Nanobody design review: arsenite methyltransferase

The target was arsenite methyltransferase from Bacteroidota.

Target sequence: MLSVATPAISQTDKWFSSDEKFHLLYPASIQSLATKHWTPLNVARKAARFLAAEKNVRILDIGSGVGKFCIGAAQSMPNAFYTGVEQRKKLVDHAKNAVNNLGLKNIDFIHGNFTQLNFKNYDHFYFYNSFYENFDFSEKIDSSITYSPELYHYYSRYLLKQLEQKPAGTRLATFHSLEDEVPEDFLVVGTEIDNTLKFWIKI

Starting nanobody, numbered sequentially like the target: QVQLQESGGGLVQPGGSLRLSCAASGSISGLSVVGWYRQAPGKQREPVAISILGETTKYAEPVKGRFTISRDNAQNKVYLQMNSLKPEDTAVYYCWLHKSLDLPSSWGQGTQVTVSS

In silico complex, binder last:
Amino acid sequence: MLSVATPAISQTDKWFSSDEKFHLLYPASIQSLATKHWTPLNVARKAARFLAAEKNVRILDIGSGVGKFCIGAAQSMPNAFYTGVEQRKKLVDHAKNAVNNLGLKNIDFIHGNFTQLNFKNYDHFYFYNSFYENFDFSEKIDSSITYSPELYHYYSRYLLKQLEQKPAGTRLATFHSLEDEVPEDFLVVGTEIDNTLKFWIKI
Amino acid sequence: QVQLQESGGGLVQPGGSLRLSCAASGSISGLSVVGWYRQAPGKQREPVAISILGETTKYAEPVKGRFTISRDNAQNKVYLQMNSLKPEDTAVYYCWLHKSLDLPSSWGQGTQVTVSS
Repeated sequence: MLSVATPAISQTDKWFSSDEKFHLLYPASIQSLATKHWTPLNVARKAARFLAAEKNVRILDIGSGVGKFCIGAAQSMPNAFYTGVEQRKKLVDHAKNAVNNLGLKNIDFIHGNFTQLNFKNYDHFYFYNSFYENFDFSEKIDSSITYSPELYHYYSRYLLKQLEQKPAGTRLATFHSLEDEVPEDFLVVGTEIDNTLKFWIKI
Repeated sequence: QVQLQESGGGLVQPGGSLRLSCAASGSISGLSVVGWYRQAPGKQREPVAISILGETTKYAEPVKGRFTISRDNAQNKVYLQMNSLKPEDTAVYYCWLHKSLDLPSSWGQGTQVTVSS
């Protein structure tokens, strides 16, 4: 018995004890991007309880960044499968590295545009509308990706059309979303954090 | 998870009426959303009537004026009154509810409604 640790915290659990500890999974240059633009762990946990209420559901994070939602959700609700899609390759690479370092197995990250995905492969959805707030960081990390209000509107309408085709009972969690980005047949069934986190069910 | 069981389906002539009942295994008091859906052979399940606590009830256009959803909280039952039935109403009818954020939605096993032409 080495230095006995009375009730030891698992090595994985230490990364989830605070947002600041979680951010240590990434290089310092990437950590500097985290201040206002990553899903907080408490948001990820609250959203995961809603999205993963049923076992073995497949959850898509649209615009997954460095994967903080997927990783936080998978740790909190390991009975589901999490996929993040992200256009910025450097962020995807860091997300994959973090998952590998944590040994988590129910997470996948796709480098690409969500418009290339088949939404029939996913049951429920997480969306953090940080496009406007992330524009400056995008240019610093991956200048090949162009952001504009017109492109944001195009993606928002594309997402709305895909969600409209999902069956009744589909769950969506949104963080800092605009109301018109969600189809009319999605009903708000709960809110948290000053109405910035909303829980929706398609009726 | 609340268990749901539908009853009251059957064979009826066009123009007839049926009343569907959905018995819940637990309290439905204060449920934010309850509803009836239907699925005809070879088609996708579609909403028929959705009762949202504190809001106007939603009905599918083909059933407006003919169908009425209601709740009996004392008996933990949800009803669908179906009047002026048409052959197009032939389907399996399902009860659905959402109880809380951290529970799955509940579906019944369905009850067959057949409107013979």

All structures here were computed, and every statement about binding rests on those models, with nothing measured.

Round 1 made H98L+D102I in the nanobody's CDR3, where H98 packed against target V189 and I201 and D102 formed a salt bridge with target R49. Predicted affinity decreased sharply. L98 kept the same partners, while I102 could only rest against R49. Losing the charge pair or the flat ring at 98 may have been responsible. The starting design was kept.

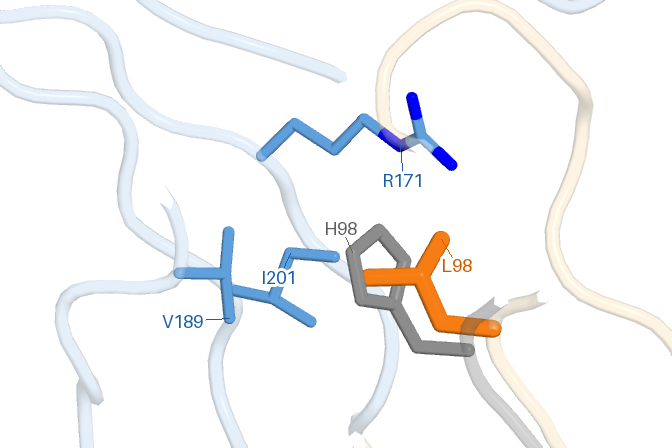
H98L near target R171, V189 and I201, with the old side chain gray, the new one orange and target residues blue. In every panel, a dashed line is a polar contact in that particular model; the description keeps to bonds found in a majority of the models.

Round 2 combined S100Q+L103I+P104N in CDR3. S100 grazed target R171, the L103 backbone hydrogen-bonded to it, and P104 lay against target A53 and E54. The modelled interface deteriorated severely, leaving no reliable pose. Adding a β-branched residue and removing a proline may have reshaped the loop.

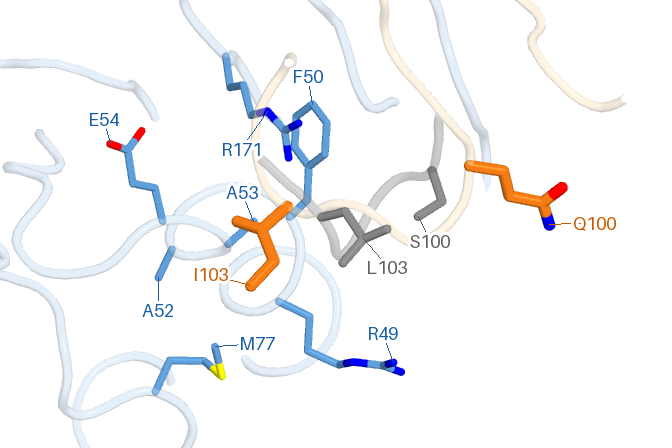
S100Q+L103I laid onto the earlier pose, near target F50, A53, E54 and R171.

Round 3 tried D102I+S105A, replacing the salt-bridging aspartate and a CDR3 serine that brushed target R171 and I201. Predicted affinity decreased steeply, and the nanobody could not be placed with confidence. Having appeared in two such variants, I102 looked a poor neighbor for the charged R49, although it was never tested alone.

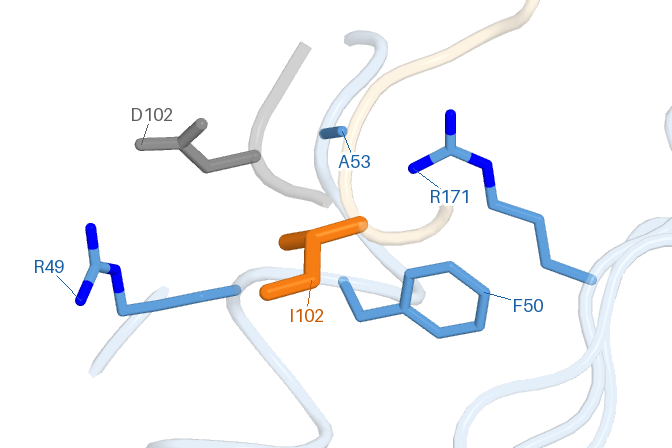
D102I laid onto the earlier pose, near target R49, F50 and A53.

In round 4, S100M+L101V+P104R changed the serine near R171, the proline against A53 and E54, and a CDR3 leucine. That leucine, L101, packed on target F50, V189, G190 and F199 and hydrogen-bonded through its backbone to R171. A large decrease in predicted affinity followed, with no dependable pose. The loop may no longer have presented its backbone to R171.

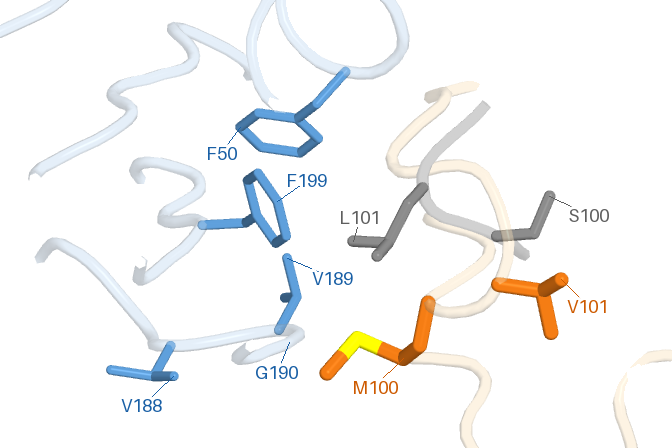
L101V and S100M laid onto the earlier pose, near target F50, V189 and F199.

Round 5 introduced I52W+W96S. I52 in CDR2 touched target L187, and W96 in CDR3 covered target I201 and I203. The modelled interface deteriorated so far that no convincing pose remained. Serine probably left the hydrophobic strand uncovered, and tryptophan may have crowded L187. The start remained the best design so far.

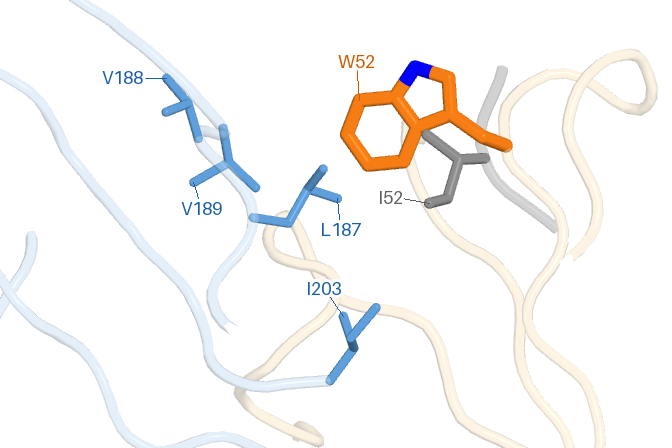
I52W laid onto the earlier pose, near target L187, V189 and I203.

Round 6 made V33I+T56N+H98F. V33 in CDR1 sat against target L187, T56 in CDR2 had no consistent partner, and H98 lay on V189 and I201. Predicted affinity increased, and all three mutations were carried forward. I33 reached target I203 as well as L187, F98 kept the histidine's partners, and N56 stayed free. An extra carbon at 33 and a nonpolar ring at 98 plausibly suited this greasy surface, though neither was isolated. In this model, D102 only skimmed target R49 and A53.

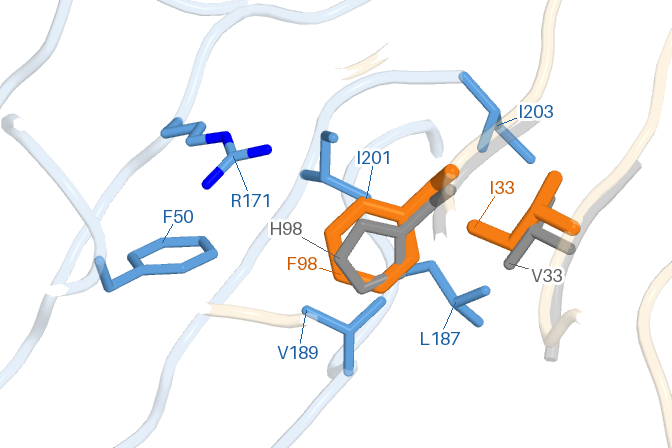
H98F and V33I near target L187, V189, I201 and I203.

Round 7 applied K58R+W96P+L101F to that design. K58 in CDR2 leaned on target I203, W96 on target G169 and I201, and L101 on the patch around F50. The modelled interface deteriorated drastically, and no trustworthy pose emerged. Proline could have both removed the tryptophan's packing and distorted the base of CDR3, while F101 may have been too bulky.

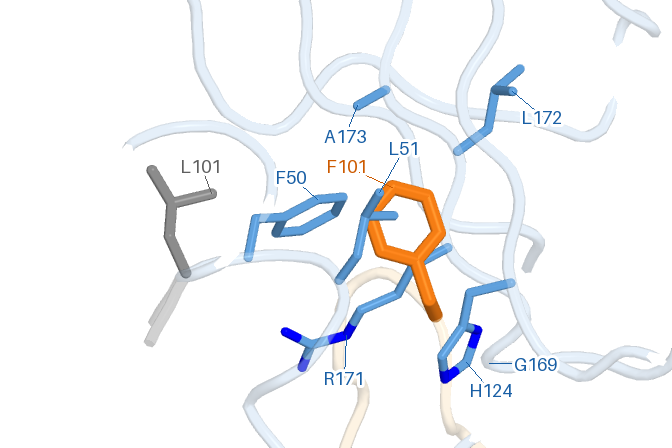
L101F laid onto the earlier pose, near target F50, G169 and R171.

Round 8 tested L101T+D102Q+P104I, altering the leucine on the F50 patch, the aspartate skimming R49 and the proline on A53 and E54. Predicted affinity decreased relative to the best design so far. T101 and Q102 found no stable partners, I104 only grazed R171, and I33 lost I203. New contacts from nanobody L103 to F50 and from S105 to E54, the latter a hydrogen bond, apparently could not replace the lost packing and backbone bond at 101.

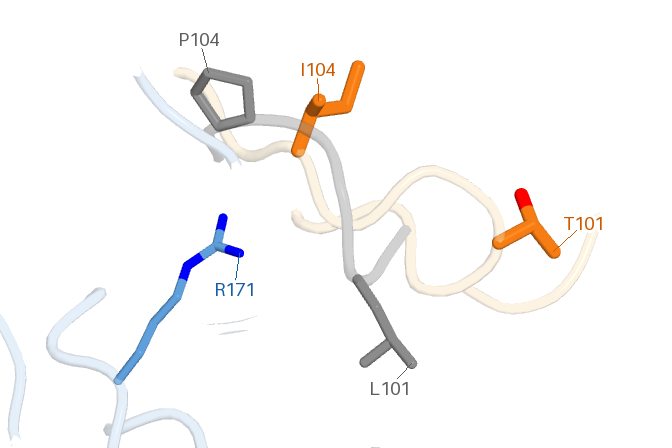
L101T and P104I near target R171, with the old binder laid onto the new pose.

Round 9 brought F98W+L103Y, at the ring on V189 and I201 and the residue whose backbone bonded to R171. The modelled interface deteriorated. Both positions kept their interactions, and the only loss was the contact between L101 and target G190. The larger rings may have nudged the loop, but the contacts did not clearly explain the result.

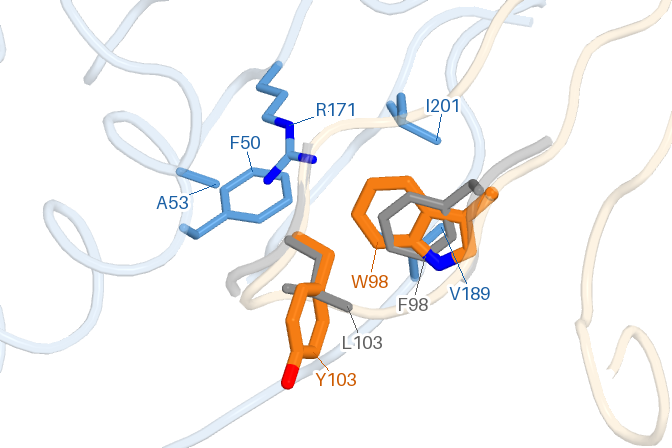
F98W+L103Y near target F50, R171, V189 and I201.

Round 10 combined E55Y+L101W+P104D. E55 in CDR2 just reached target L187, while L101 occupied the F50 patch and P104 met A53 and E54. Predicted affinity decreased greatly, with no credible placement of the nanobody. Tryptophan may have overfilled the patch, and aspartate would have put a negative charge beside E54. The round 6 design still stood.

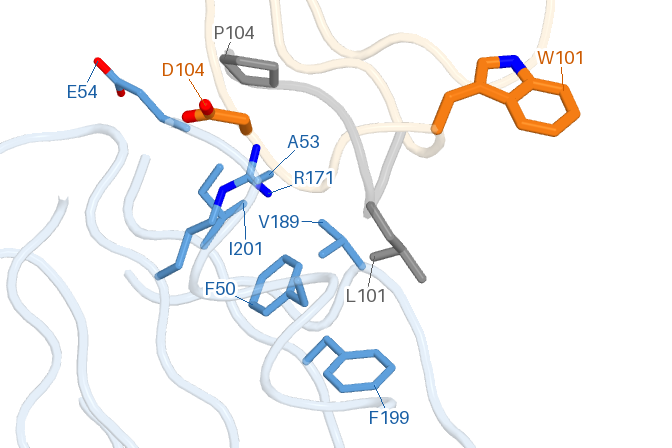
L101W and P104D laid onto the earlier pose, near target F50, A53, E54 and V189.

Round 11 made K99P+L101P in CDR3. K99 had no lasting target contact, whereas L101 touched F50, V189, G190 and F199 and bonded to R171. The modelled interface improved, making this the best design so far. P99 remained out of contact. P101 gave up G190 and F199 but kept F50, V189 and the backbone bond, and framework Y37 gained a hydrogen bond to the backbone of target I203. The prolines may have stiffened the loop in a suitable shape, which would explain why a smaller side chain worked here when valine and threonine variants had not.

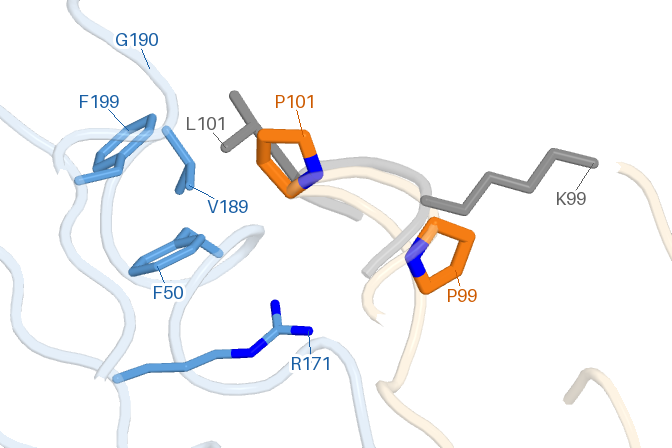
K99P+L101P near target F50, R171, V189, G190 and F199.

Round 12 tried W96L+F98Y on the new design. W96 now spanned target G169, I201 and I203, and F98 sat among target F50, R171, V189 and I201. Predicted affinity decreased heavily, and the pose became uncertain. Leucine probably covered too little of the strand, and the tyrosine hydroxyl may have fitted poorly in an enclosed site.

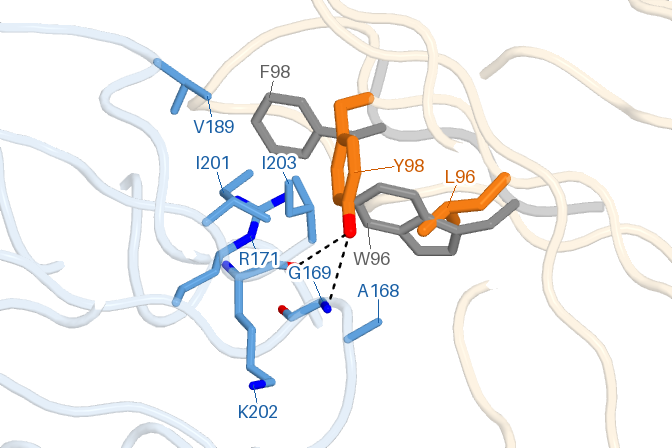
W96L+F98Y near target G169, R171, V189, I201 and I203.

In round 13, N56S+D102T replaced a CDR2 residue without a steady partner and the aspartate lightly touching R49 and A53. Predicted affinity was essentially unchanged, and the mutations were not adopted. S56 stayed free and T102 made the same faint contacts, although P104 lost E54. A negative charge at 102 thus seemed dispensable in this design.

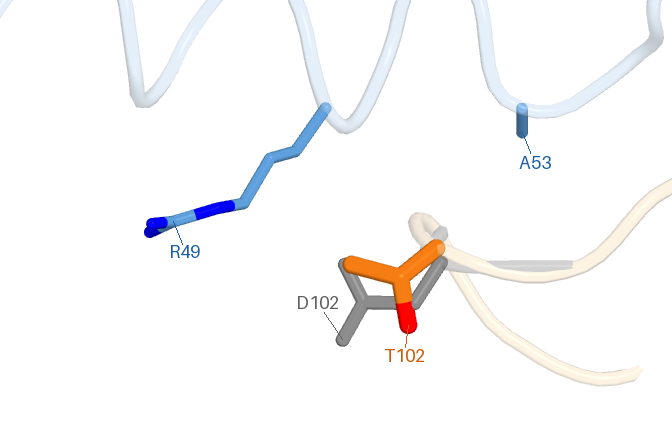
D102T near target R49 and A53.

Round 14 introduced P101G+L103R at the two positions whose backbones bonded to target R171, with P101 also packing on F50 and V189. The modelled interface deteriorated markedly. The nanobody adopted a different pose, in which both backbones bonded to target R49 instead. Glycine likely cost packing and rigidity, and arginine may have been unwelcome near R171.

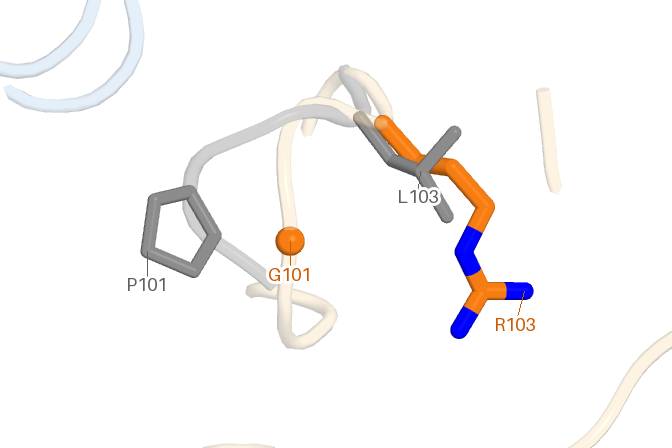
P101G+L103R, with the old binder laid onto the new pose and no target residue close enough to draw.

Round 15 made W96M+F98N, exchanging the tryptophan over G169, I201 and I203 and the phenylalanine between F50 and the strands. There was a steep decrease in predicted affinity, and the model settled on no firm pose. A flexible chain and a small polar amide were probably poor substitutes for two broad, largely nonpolar faces.

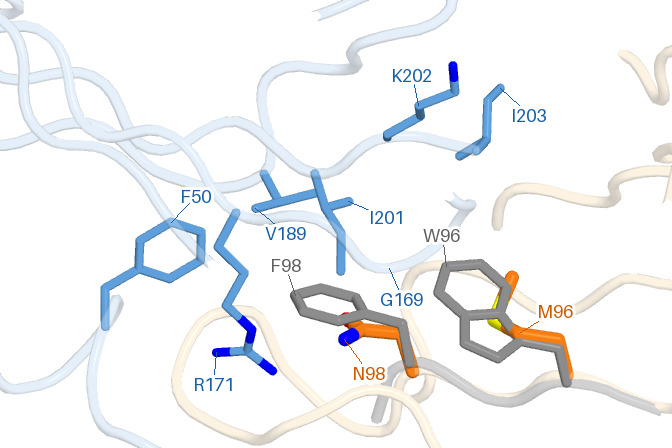
W96M+F98N laid onto the earlier pose, near target F50, V189, I201 and I203.

Round 16 paired F98L+D102W, changing the ring that touched F50, R171, V189 and I201 and the aspartate near R49 and A53. Predicted affinity decreased. L98 retained only I201, and Y37 lost its hydrogen bond to I203. W102 gained packing on target R49, F50 and F199, but this apparently did not offset the losses at the center.

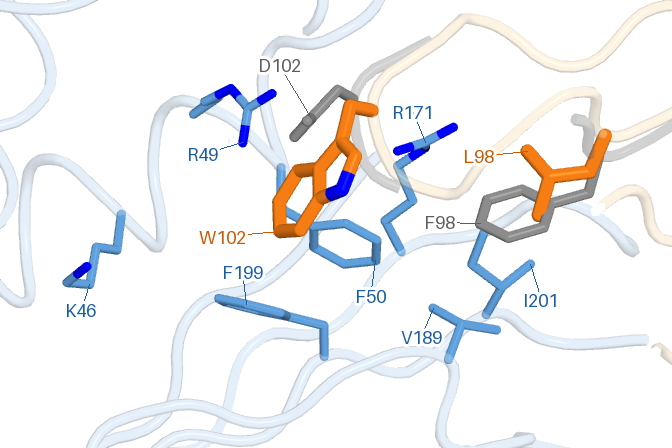
F98L+D102W near target R49, F50, F199 and I201.

The best design overall came from round 11 and carried V33I+T56N+H98F+K99P+L101P. Its predicted affinity was increased over the start, and its interface was modelled with confidence.

Final nanobody: QVQLQESGGGLVQPGGSLRLSCAASGSISGLSIVGWYRQAPGKQREPVAISILGENTKYAEPVKGRFTISRDNAQNKVYLQMNSLKPEDTAVYYCWLFPSPDLPSSWGQGTQVTVSS

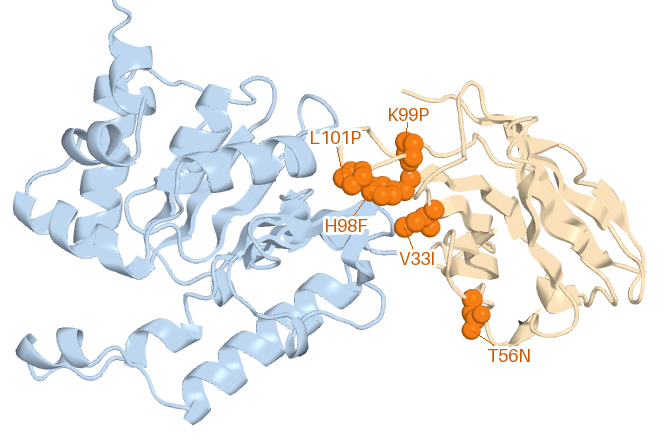
The final complex, with the target pale blue, the nanobody pale orange and side chains differing from the start shown as orange spheres.

The predictions favored a nanobody that covered the target's hydrophobic strand residues L187, V189, I201 and I203, along with helical F50, while offering CDR3 backbone to R171. On the nanobody, that meant tryptophan at 96, phenylalanine at 98 and proline at 101, the last accompanied by proline at 99. L103 supplied the other backbone bond, and P104 lay against target A53 and E54. Around this core, I33 and I52 gave aliphatic cover to L187, K58 and Y37 met I203, and Y37 and W107 packed on target A168. Positions 56 and 102 tolerated small polar replacements.

The models argued against replacing W96 or P104, using leucine, a larger ring or a polar side chain at 98, putting aromatics, β-branched residues or glycine at 101, and placing isoleucine at 102. Variants that replaced L103 also lost ground. Because every round changed several residues, these preferences were inferred from combinations.